The target was a peptidyl-prolyl cis-trans isomerase from Paramecium primaurelia, an enzyme of the kind that interconverts cis and trans peptide bonds preceding proline.

Target sequence: MANVFFDVQFGGDAPKKIVFKLYDDVVPKTAANFRELATGSRGFGYKGSVFHRVITDFMAQGGDFTNFNGTGGKSIYGEKFADENFKLKHTKPALLSMANAGPNTNGSQFFITFVPCPWLDGKHVVFGEVVDGFDTLELFKKNSSQQGKPKTTIKIVDSGVV

Starting nanobody (VHH) sequence: EVQLVESGGGLVQPGGSLRLSCAASGFTFDFADFIGWVRRAPGKGEELVARIFPPLGRTYYADSVKGRFTISADISKNTAYLQMNSLRVEDTAVYYCARSRGLGLDVDDYDIWGQGTLVTVSS

Predicted structure:
Amino acid sequence: MANVFFDVQFGGDAPKKIVFKLYDDVVPKTAANFRELATGSRGFGYKGSVFHRVITDFMAQGGDFTNFNGTGGKSIYGEKFADENFKLKHTKPALLSMANAGPNTNGSQFFITFVPCPWLDGKHVVFGEVVDGFDTLELFKKNSSQQGKPKTTIKIVDSGVV
Amino acid sequence: EVQLVESGGGLVQPGGSLRLSCAASGFTFDFADFIGWVRRAPGKGEELVARIFPPLGRTYYADSVKGRFTISADISKNTAYLQMNSLRVEDTAVYYCARSRGLGLDVDDYDIWGQGTLVTVSS
Repeated sequence: MANVFFDVQFGGDAPKKIVFKLYDDVVPKTAANFRELATGSRGFGYKGSVFHRVITDFMAQGGDFTNFNGTGGKSIYGEKFADENFKLKHTKPALLSMANAGPNTNGSQFFITFVPCPWLDGKHVVFGEVVDGFDTLELFKKNSSQQGKPKTTIKIVDSGVV
Repeated sequence: EVQLVESGGGLVQPGGSLRLSCAASGFTFDFADFIGWVRRAPGKGEELVARIFPPLGRTYYADSVKGRFTISADISKNTAYLQMNSLRVEDTAVYYCARSRGLGLDVDDYDIWGQGTLVTVSS
């Protein structure tokens, strides 16, 4: 299945690309949701949305394209969908995992790990990883803060498949 | 069902101490959630007095309570605490435990609220 890209703008700088491989063979439903939100194939998705919470030594979180603050978003399946499985663990940096508000509350919000996050295993569905644009991932870390407010606006200005 | 239940409020003399508890159910403190204490004093708006990110233990305090209040969390008990020392009459308020999936730095960022517990500081 095709990889996903974001073109990410940090403040007023030129956009930087990051590319994700999705684990379609392990979590096909979760991967399809992310890919279709990246392409905007359903008439809504990640393009134009922001990373609202970027926590030093933890992760970058985004995907709230309805409220832009962590309270919103929706999936291609409806408002929420079930945790597909927990076969993949938060074992390393640069993983994609679903944000949620408790069991079976996946929508569109996701996070990119900066470090291993074993305390999230069994609670958040891991569905992909960064495969290109690690310099862009370093810009996420540079713009992180201890309280989570990014040091500059971090916006997805384009998204799709490679 | 996601719930927050506060306890530990009451009447105390100035200079005294209280410990508030906030028991969570329907979610765990593992990832997404800042847990905050917000107070509403008579005739005043809402003030975020303290916030914690339980997995990393990162805290925020309003200037009005720094050095007197301590927020903590026990992930194994799914409970957050507010230790309030050196209490003053102006700390009199209803104290609410709240959850944010956002930044949790403004009251408007909180989406789940407890019922509140009254703290009265008077001689």

The site on the target comprised a hydrophobic pocket lined by Phe58, Met59, Phe111, Leu120 and His124, with Arg53 and Trp119 at its rim and a loop bearing Gln146 and Gln147 nearby. Numbering is sequential along each chain and follows no antibody scheme.

All structures and outcomes were computed rather than measured, with each effect judged by comparing the scores of predicted interfaces. Every step was made from, and compared with, the best design so far, called the reference.

## Step 1: A32N and L103V

The binder's Ala32, in CDR1, made a backbone hydrogen bond to target Arg53, while Leu103, in CDR3, lay against target Arg53, Gly148 and Lys149. The double replacement was slightly superior by the score and became the reference. Asn32 bonded to the backbone of target Asn100, Val103 only grazed the surface, and binder Gly102 lost its bond to Arg53. This step alone could not apportion the gain.

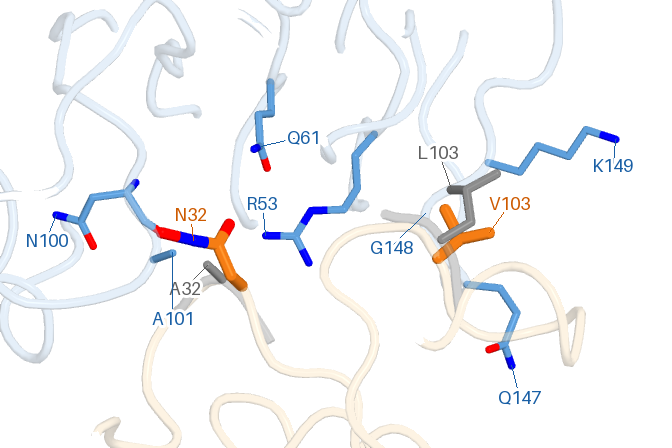
A32N and L103V, with old side chains in gray, new ones in orange, and target residues including Arg53, Asn100 and Lys149 in blue. Throughout, dashed lines are the polar contacts of just the one model drawn; the discussion ignores those that don't recur across predictions.

## Step 2: V103Q

Binder Val103 lightly brushed target His52, Arg53 and Gln147 through Lys149. With glutamine, computed binding went down sharply. No reliable pose emerged, but a longer, polar side chain may have been hard to accommodate there.

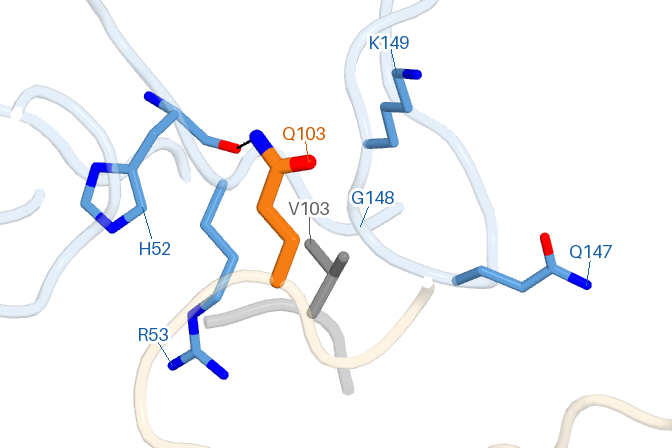
V103Q beside target His52, Arg53 and Gln147 through Lys149.

## Step 3: D30Y and R58L

The binder's Asp30, in CDR1, had no steady partner, whereas Arg58, in CDR2, hydrogen-bonded to the target's Thr56 backbone and to Gln146, against which it also rested. The calculation disfavored the pair and left the pose uncertain. Leucine cannot make arginine's side-chain bonds, a plausible cost, although the tyrosine may have contributed.

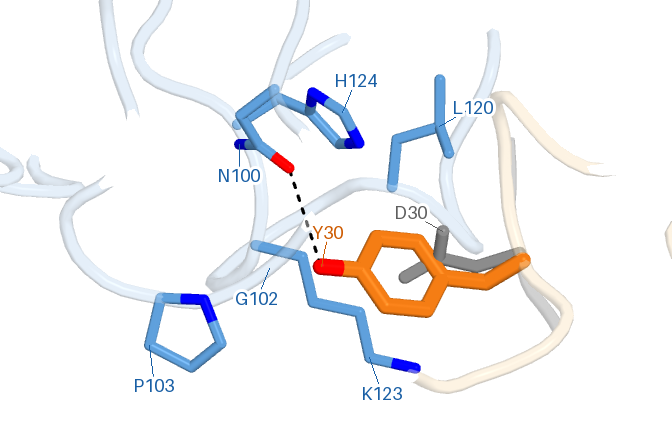
D30Y near target Leu120, Lys123 and His124.

## Step 4: R58S

Binder Arg58, the partner of target Thr56 and Gln146, was next replaced alone. Predicted affinity was lower. The complex could not be modelled with confidence; serine was probably too short to bridge the two target loops.

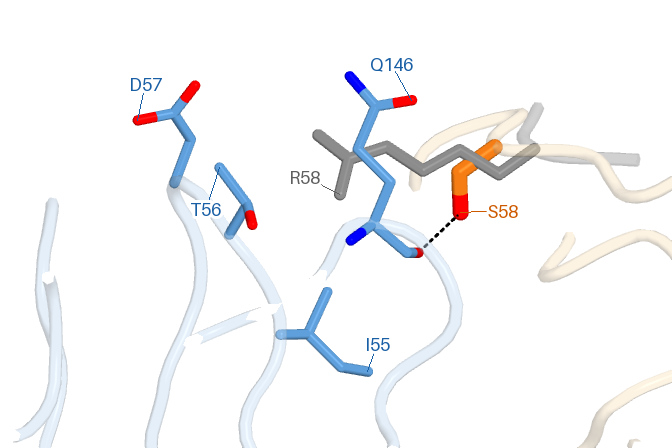
R58S with target Ile55, Thr56, Asp57 and Gln146.

## Step 5: P55G

In the binder's CDR2, Pro55 rested on target Trp119. The glycine variant was far less likely to bind, by the model, and had no dependable pose. Removing the ring presumably both took away nonpolar surface and loosened the loop.

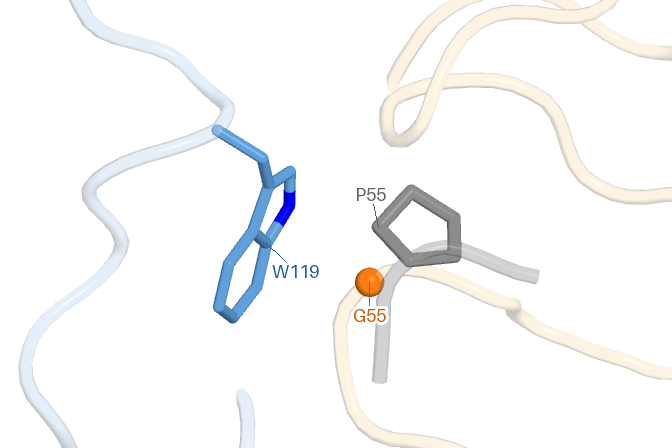
P55G near target Trp119, with the old binder laid onto the new pose.

## Step 6: P55F and R58T

These replacements involved binder Pro55, against target Trp119, and binder Arg58, bonded to target Thr56 and Gln146. The score was essentially unchanged, and the reference stayed. Phe55 contacted target Trp119 and Leu120, Thr58 met target Gln147, and binder Asn32 gained bonds to target Arg53 and Gln61. The new contacts may have offset the loss of arginine's bonds.

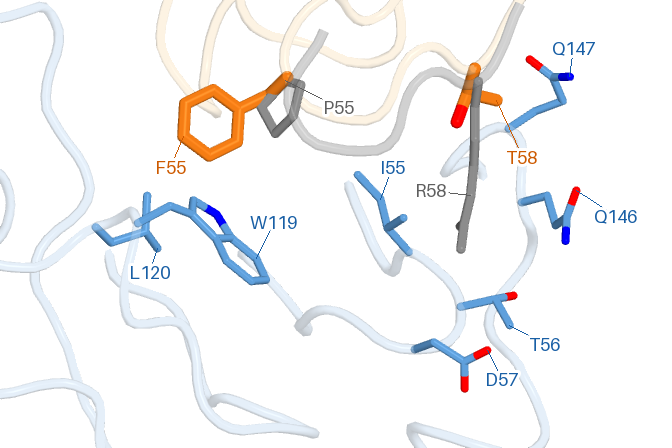
P55F and R58T with target Thr56, Trp119, Leu120, Gln146 and Gln147.

## Step 7: N32R

Binder Asn32 hydrogen-bonded to the backbone of target Asn100. Arginine proved inferior by the score. Its placement was uncertain, but a long cation might have been crowded or repelled near target Arg53.

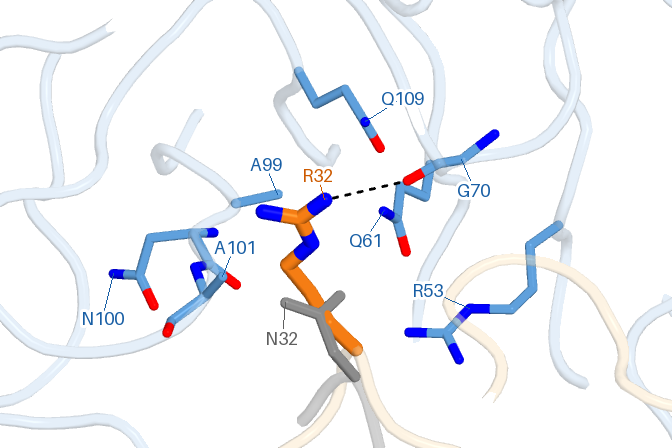
N32R among target Arg53, Gln61 and Asn100.

## Step 8: R58Q

Glutamine took the place of binder Arg58, which linked target Thr56 and Gln146. Computed binding went down, and no trustworthy pose was found. Hydrogen-bonding ability alone seemed insufficient, suggesting that arginine's reach or charge mattered.

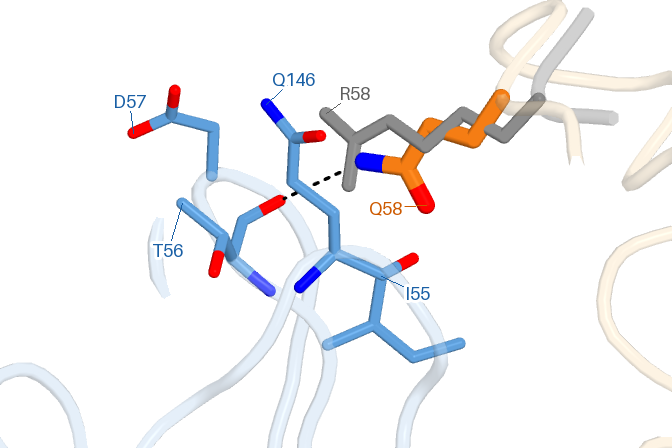
R58Q beside target Thr56, Asp57 and Gln146.

## Step 9: F31K and F34W

In the binder's CDR1, Phe31 filled the target's hydrophobic pocket and Phe34 leaned on target Arg53. The calculation strongly disfavored this pair, leaving the geometry unresolved. Burying a charged lysine in the pocket would probably be costly, though its effect was not separated from that of the tryptophan.

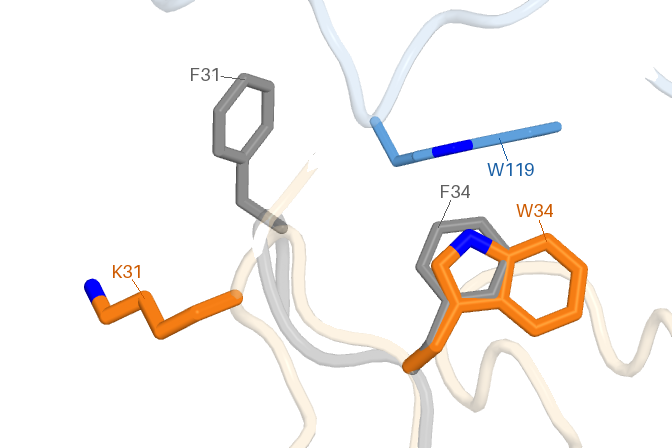
F31K and F34W with target Trp119, the old binder superimposed on the new pose.

## Step 10: D30M

Binder Asp30 made no lasting contact with the target. With methionine there, the design was less likely to bind, by the model. No firm pose was obtained, and the contacts did not explain the decline.

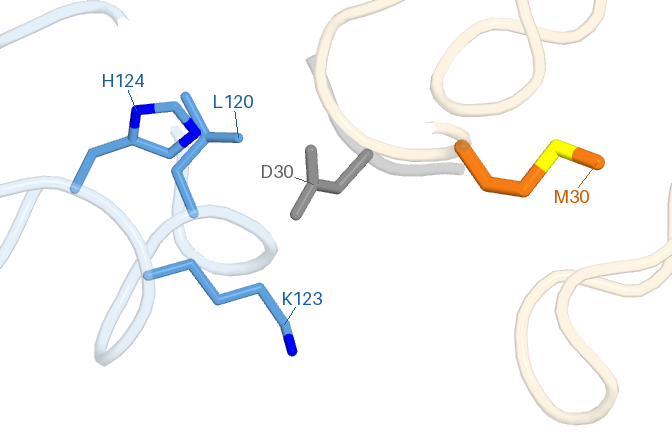
D30M near target Leu120, Lys123 and His124.

## Step 11: N32A

Binder Asn32, bonded to the target's Asn100 backbone, was returned to alanine. Predicted affinity held about level, and the reference kept asparagine. Binder Ala32 and Gly102 regained backbone bonds to target Arg53, while binder Phe31 lost its own. The two networks seemed roughly equivalent, hinting that the slight gain in step 1 owed little to Asn32.

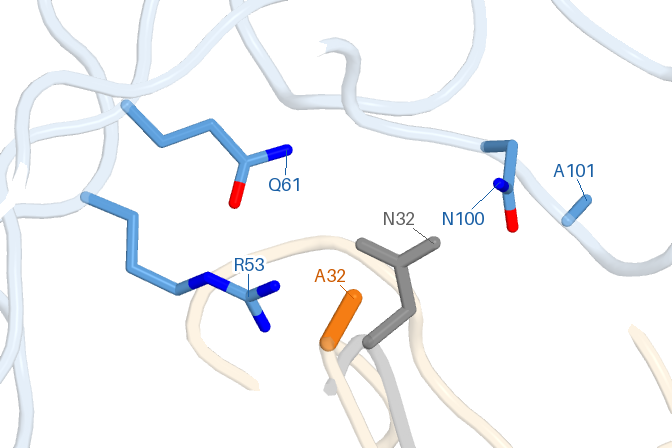
N32A with target Arg53, Gln61, Asn100 and Ala101.

## Step 12: R101Q and G102W

In the binder's CDR3, Arg101 lay against target Ala101, and Gly102 skimmed target Arg53 and Asn69. The variant was far inferior by the score and could not be placed reliably. Tryptophan may have been too bulky for a glycine site, but losing the arginine could also have mattered.

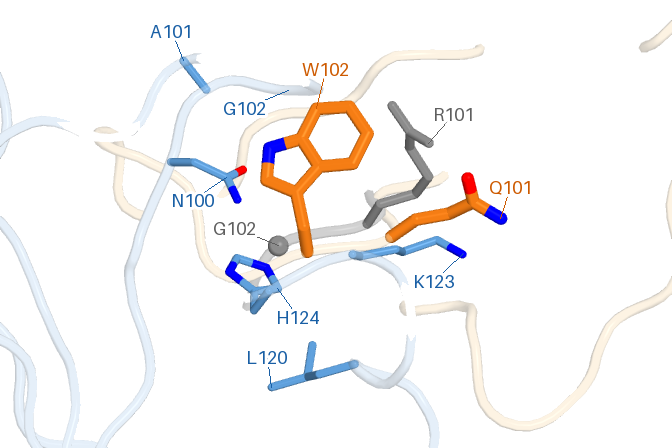
R101Q and G102W with target Asn100, Ala101 and His124, the old binder overlaid on the new pose.

## Step 13: D30F and F31W

Binder Asp30 lacked a regular partner, while its neighbor Phe31 occupied the pocket. The calculation showed no clear preference, so neither replacement was kept. The pose shifted: Phe30 found no steady contact, Trp31 lay against target Lys123 instead of the pocket lining, and binder Asn32 traded target Asn100 for Arg53 and Phe58. The similar score therefore seemed to reflect a different arrangement, with no sign that tryptophan fitted the pocket.

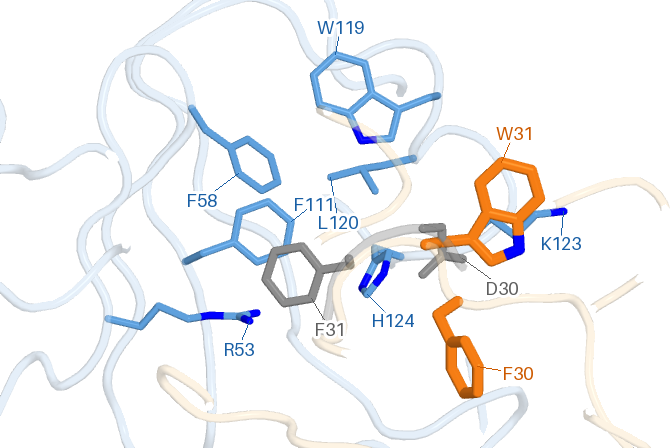
D30F and F31W with target Arg53, Phe58, Phe111 and Lys123.

## Step 14: D30I

Isoleucine replaced the binder's unengaged Asp30. Computed binding scarcely moved, and the reference stood. Ile30 made a backbone bond to target Trp119 and touched target Lys123, but these peripheral contacts apparently brought no net benefit.

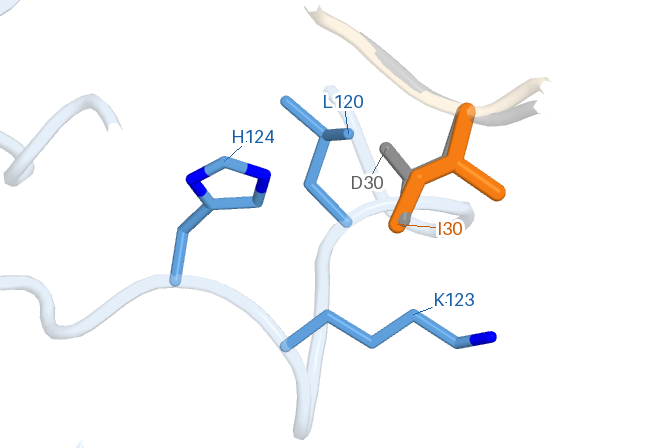
D30I beside target Leu120, Lys123 and His124.

## Step 15: D30F

Binder Asp30, without a steady target contact, was changed to phenylalanine alone. The variant scored about the same and was not retained. Phe30 remained unengaged, yet the pose shifted: binder Phe27 and Thr28 gained contacts, while binder Phe31 lost those with target Arg53, Phe58 and Met59. The shift in step 13 thus need not have come from tryptophan alone.

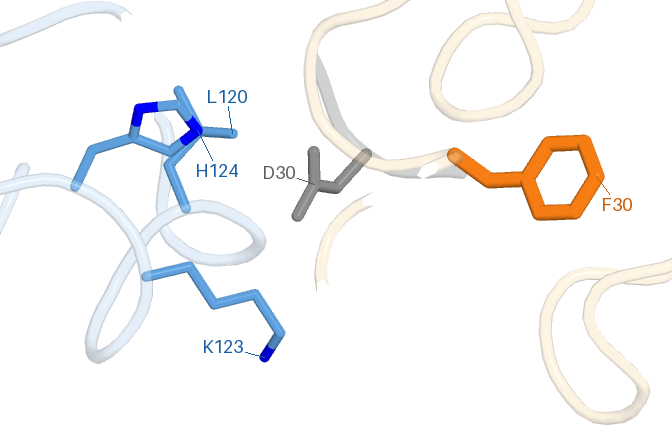
D30F with target Leu120, Lys123 and His124.

## Step 16: L56I

Leu56, in the binder's CDR2, sat against target Phe58 and Trp119. Predicted affinity was higher with isoleucine, and this design became the reference. Ile56 kept both partners; binder Arg58 gained a bond to the target's Gln146 backbone, while binder Phe34 eased away from target Arg53. Branching nearer the backbone may have seated the loop better while preserving its hydrophobic contact.

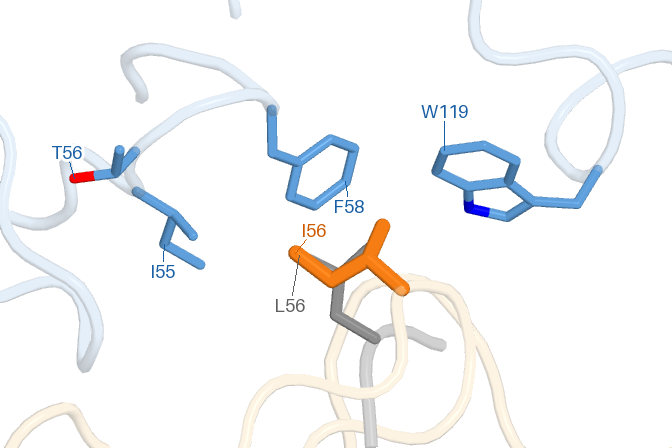
L56I with target Ile55, Thr56, Phe58 and Trp119.

## Step 17: F34Y

Binder Phe34 now made only glancing contact with target Arg53, Ile55 and Gln147. The calculation favored tyrosine, which was carried forward. Tyr34 pressed against Arg53 and hydrogen-bonded to both it and the Gln147 backbone. Binder Phe53 also gained contact with target Ile55, while binder Pro55 lost its packing with target Trp119. The added hydroxyl probably suited this polar rim by linking two parts of the site.

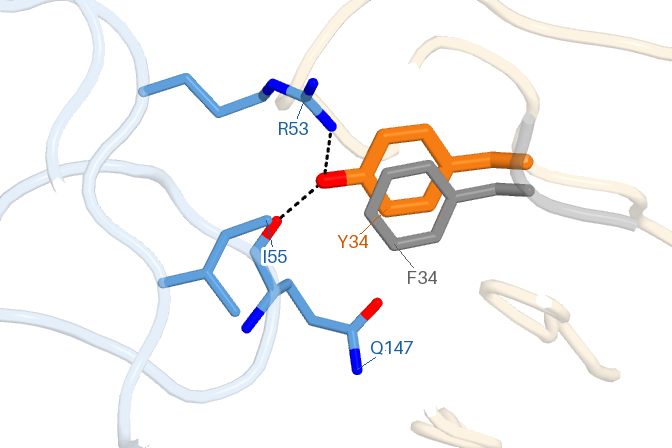
F34Y with target Arg53, Ile55 and Gln147.

## Step 18: F31M

Binder Phe31 nestled among target Phe58, Met59, Gln61, Ala99, Phe111, Leu120 and His124, its backbone bonded to Arg53. With methionine, computed binding went down. Met31 kept the backbone bond but packed only against Phe111 and His124, suggesting that a flexible chain filled the pocket less completely than a flat ring.

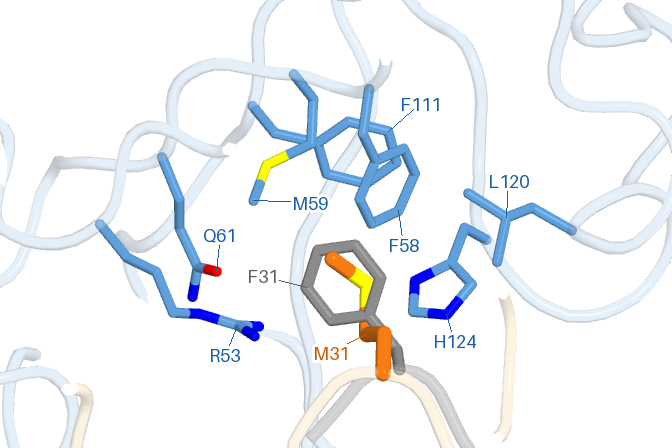
F31M among target Phe58, Met59, Phe111, Leu120 and His124.

## The resulting design

The best design was that of step 17, which carried A32N, F34Y, L56I and L103V. It was far superior to the start by the score, and its interface was predicted with confidence.

Final sequence: EVQLVESGGGLVQPGGSLRLSCAASGFTFDFNDYIGWVRRAPGKGEELVARIFPPIGRTYYADSVKGRFTISADISKNTAYLQMNSLRVEDTAVYYCARSRGVGLDVDDYDIWGQGTLVTVSS

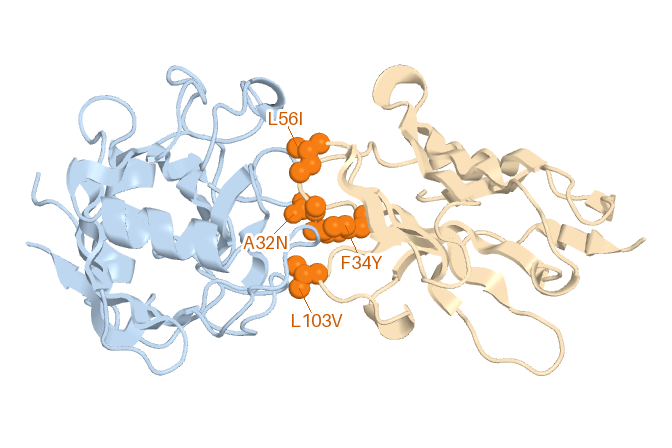
The final complex, with the target in pale blue, the binder in pale orange, and side chains differing from the start as orange spheres.

The predictions favored a binder with a hydrophobic center and a hydrogen-bonded edge. At the center, its Phe31 filled the pocket, its aromatic Phe53 covered target Ile55 and Phe58, and its branched Ile56 met target Phe58 and Trp119. At the edge, its Tyr34 joined target Arg53 to Gln147, its long, cationic Arg58 spanned target Thr56 and Gln146, and its Arg51, Thr59 and Tyr60 engaged target Gln147. Compact, nonpolar valine suited binder position 103, either asparagine or alanine served at 32, and hydrophobic replacements at 30 offered no gain.

The predictions argued against methionine at binder positions 30 and 31, arginine at 32, glycine at 55, glutamine at 103, and a shorter side chain at 58 without compensation elsewhere. They also strongly disfavored F31K with F34W and R101Q with G102W, although these were assessed only as pairs.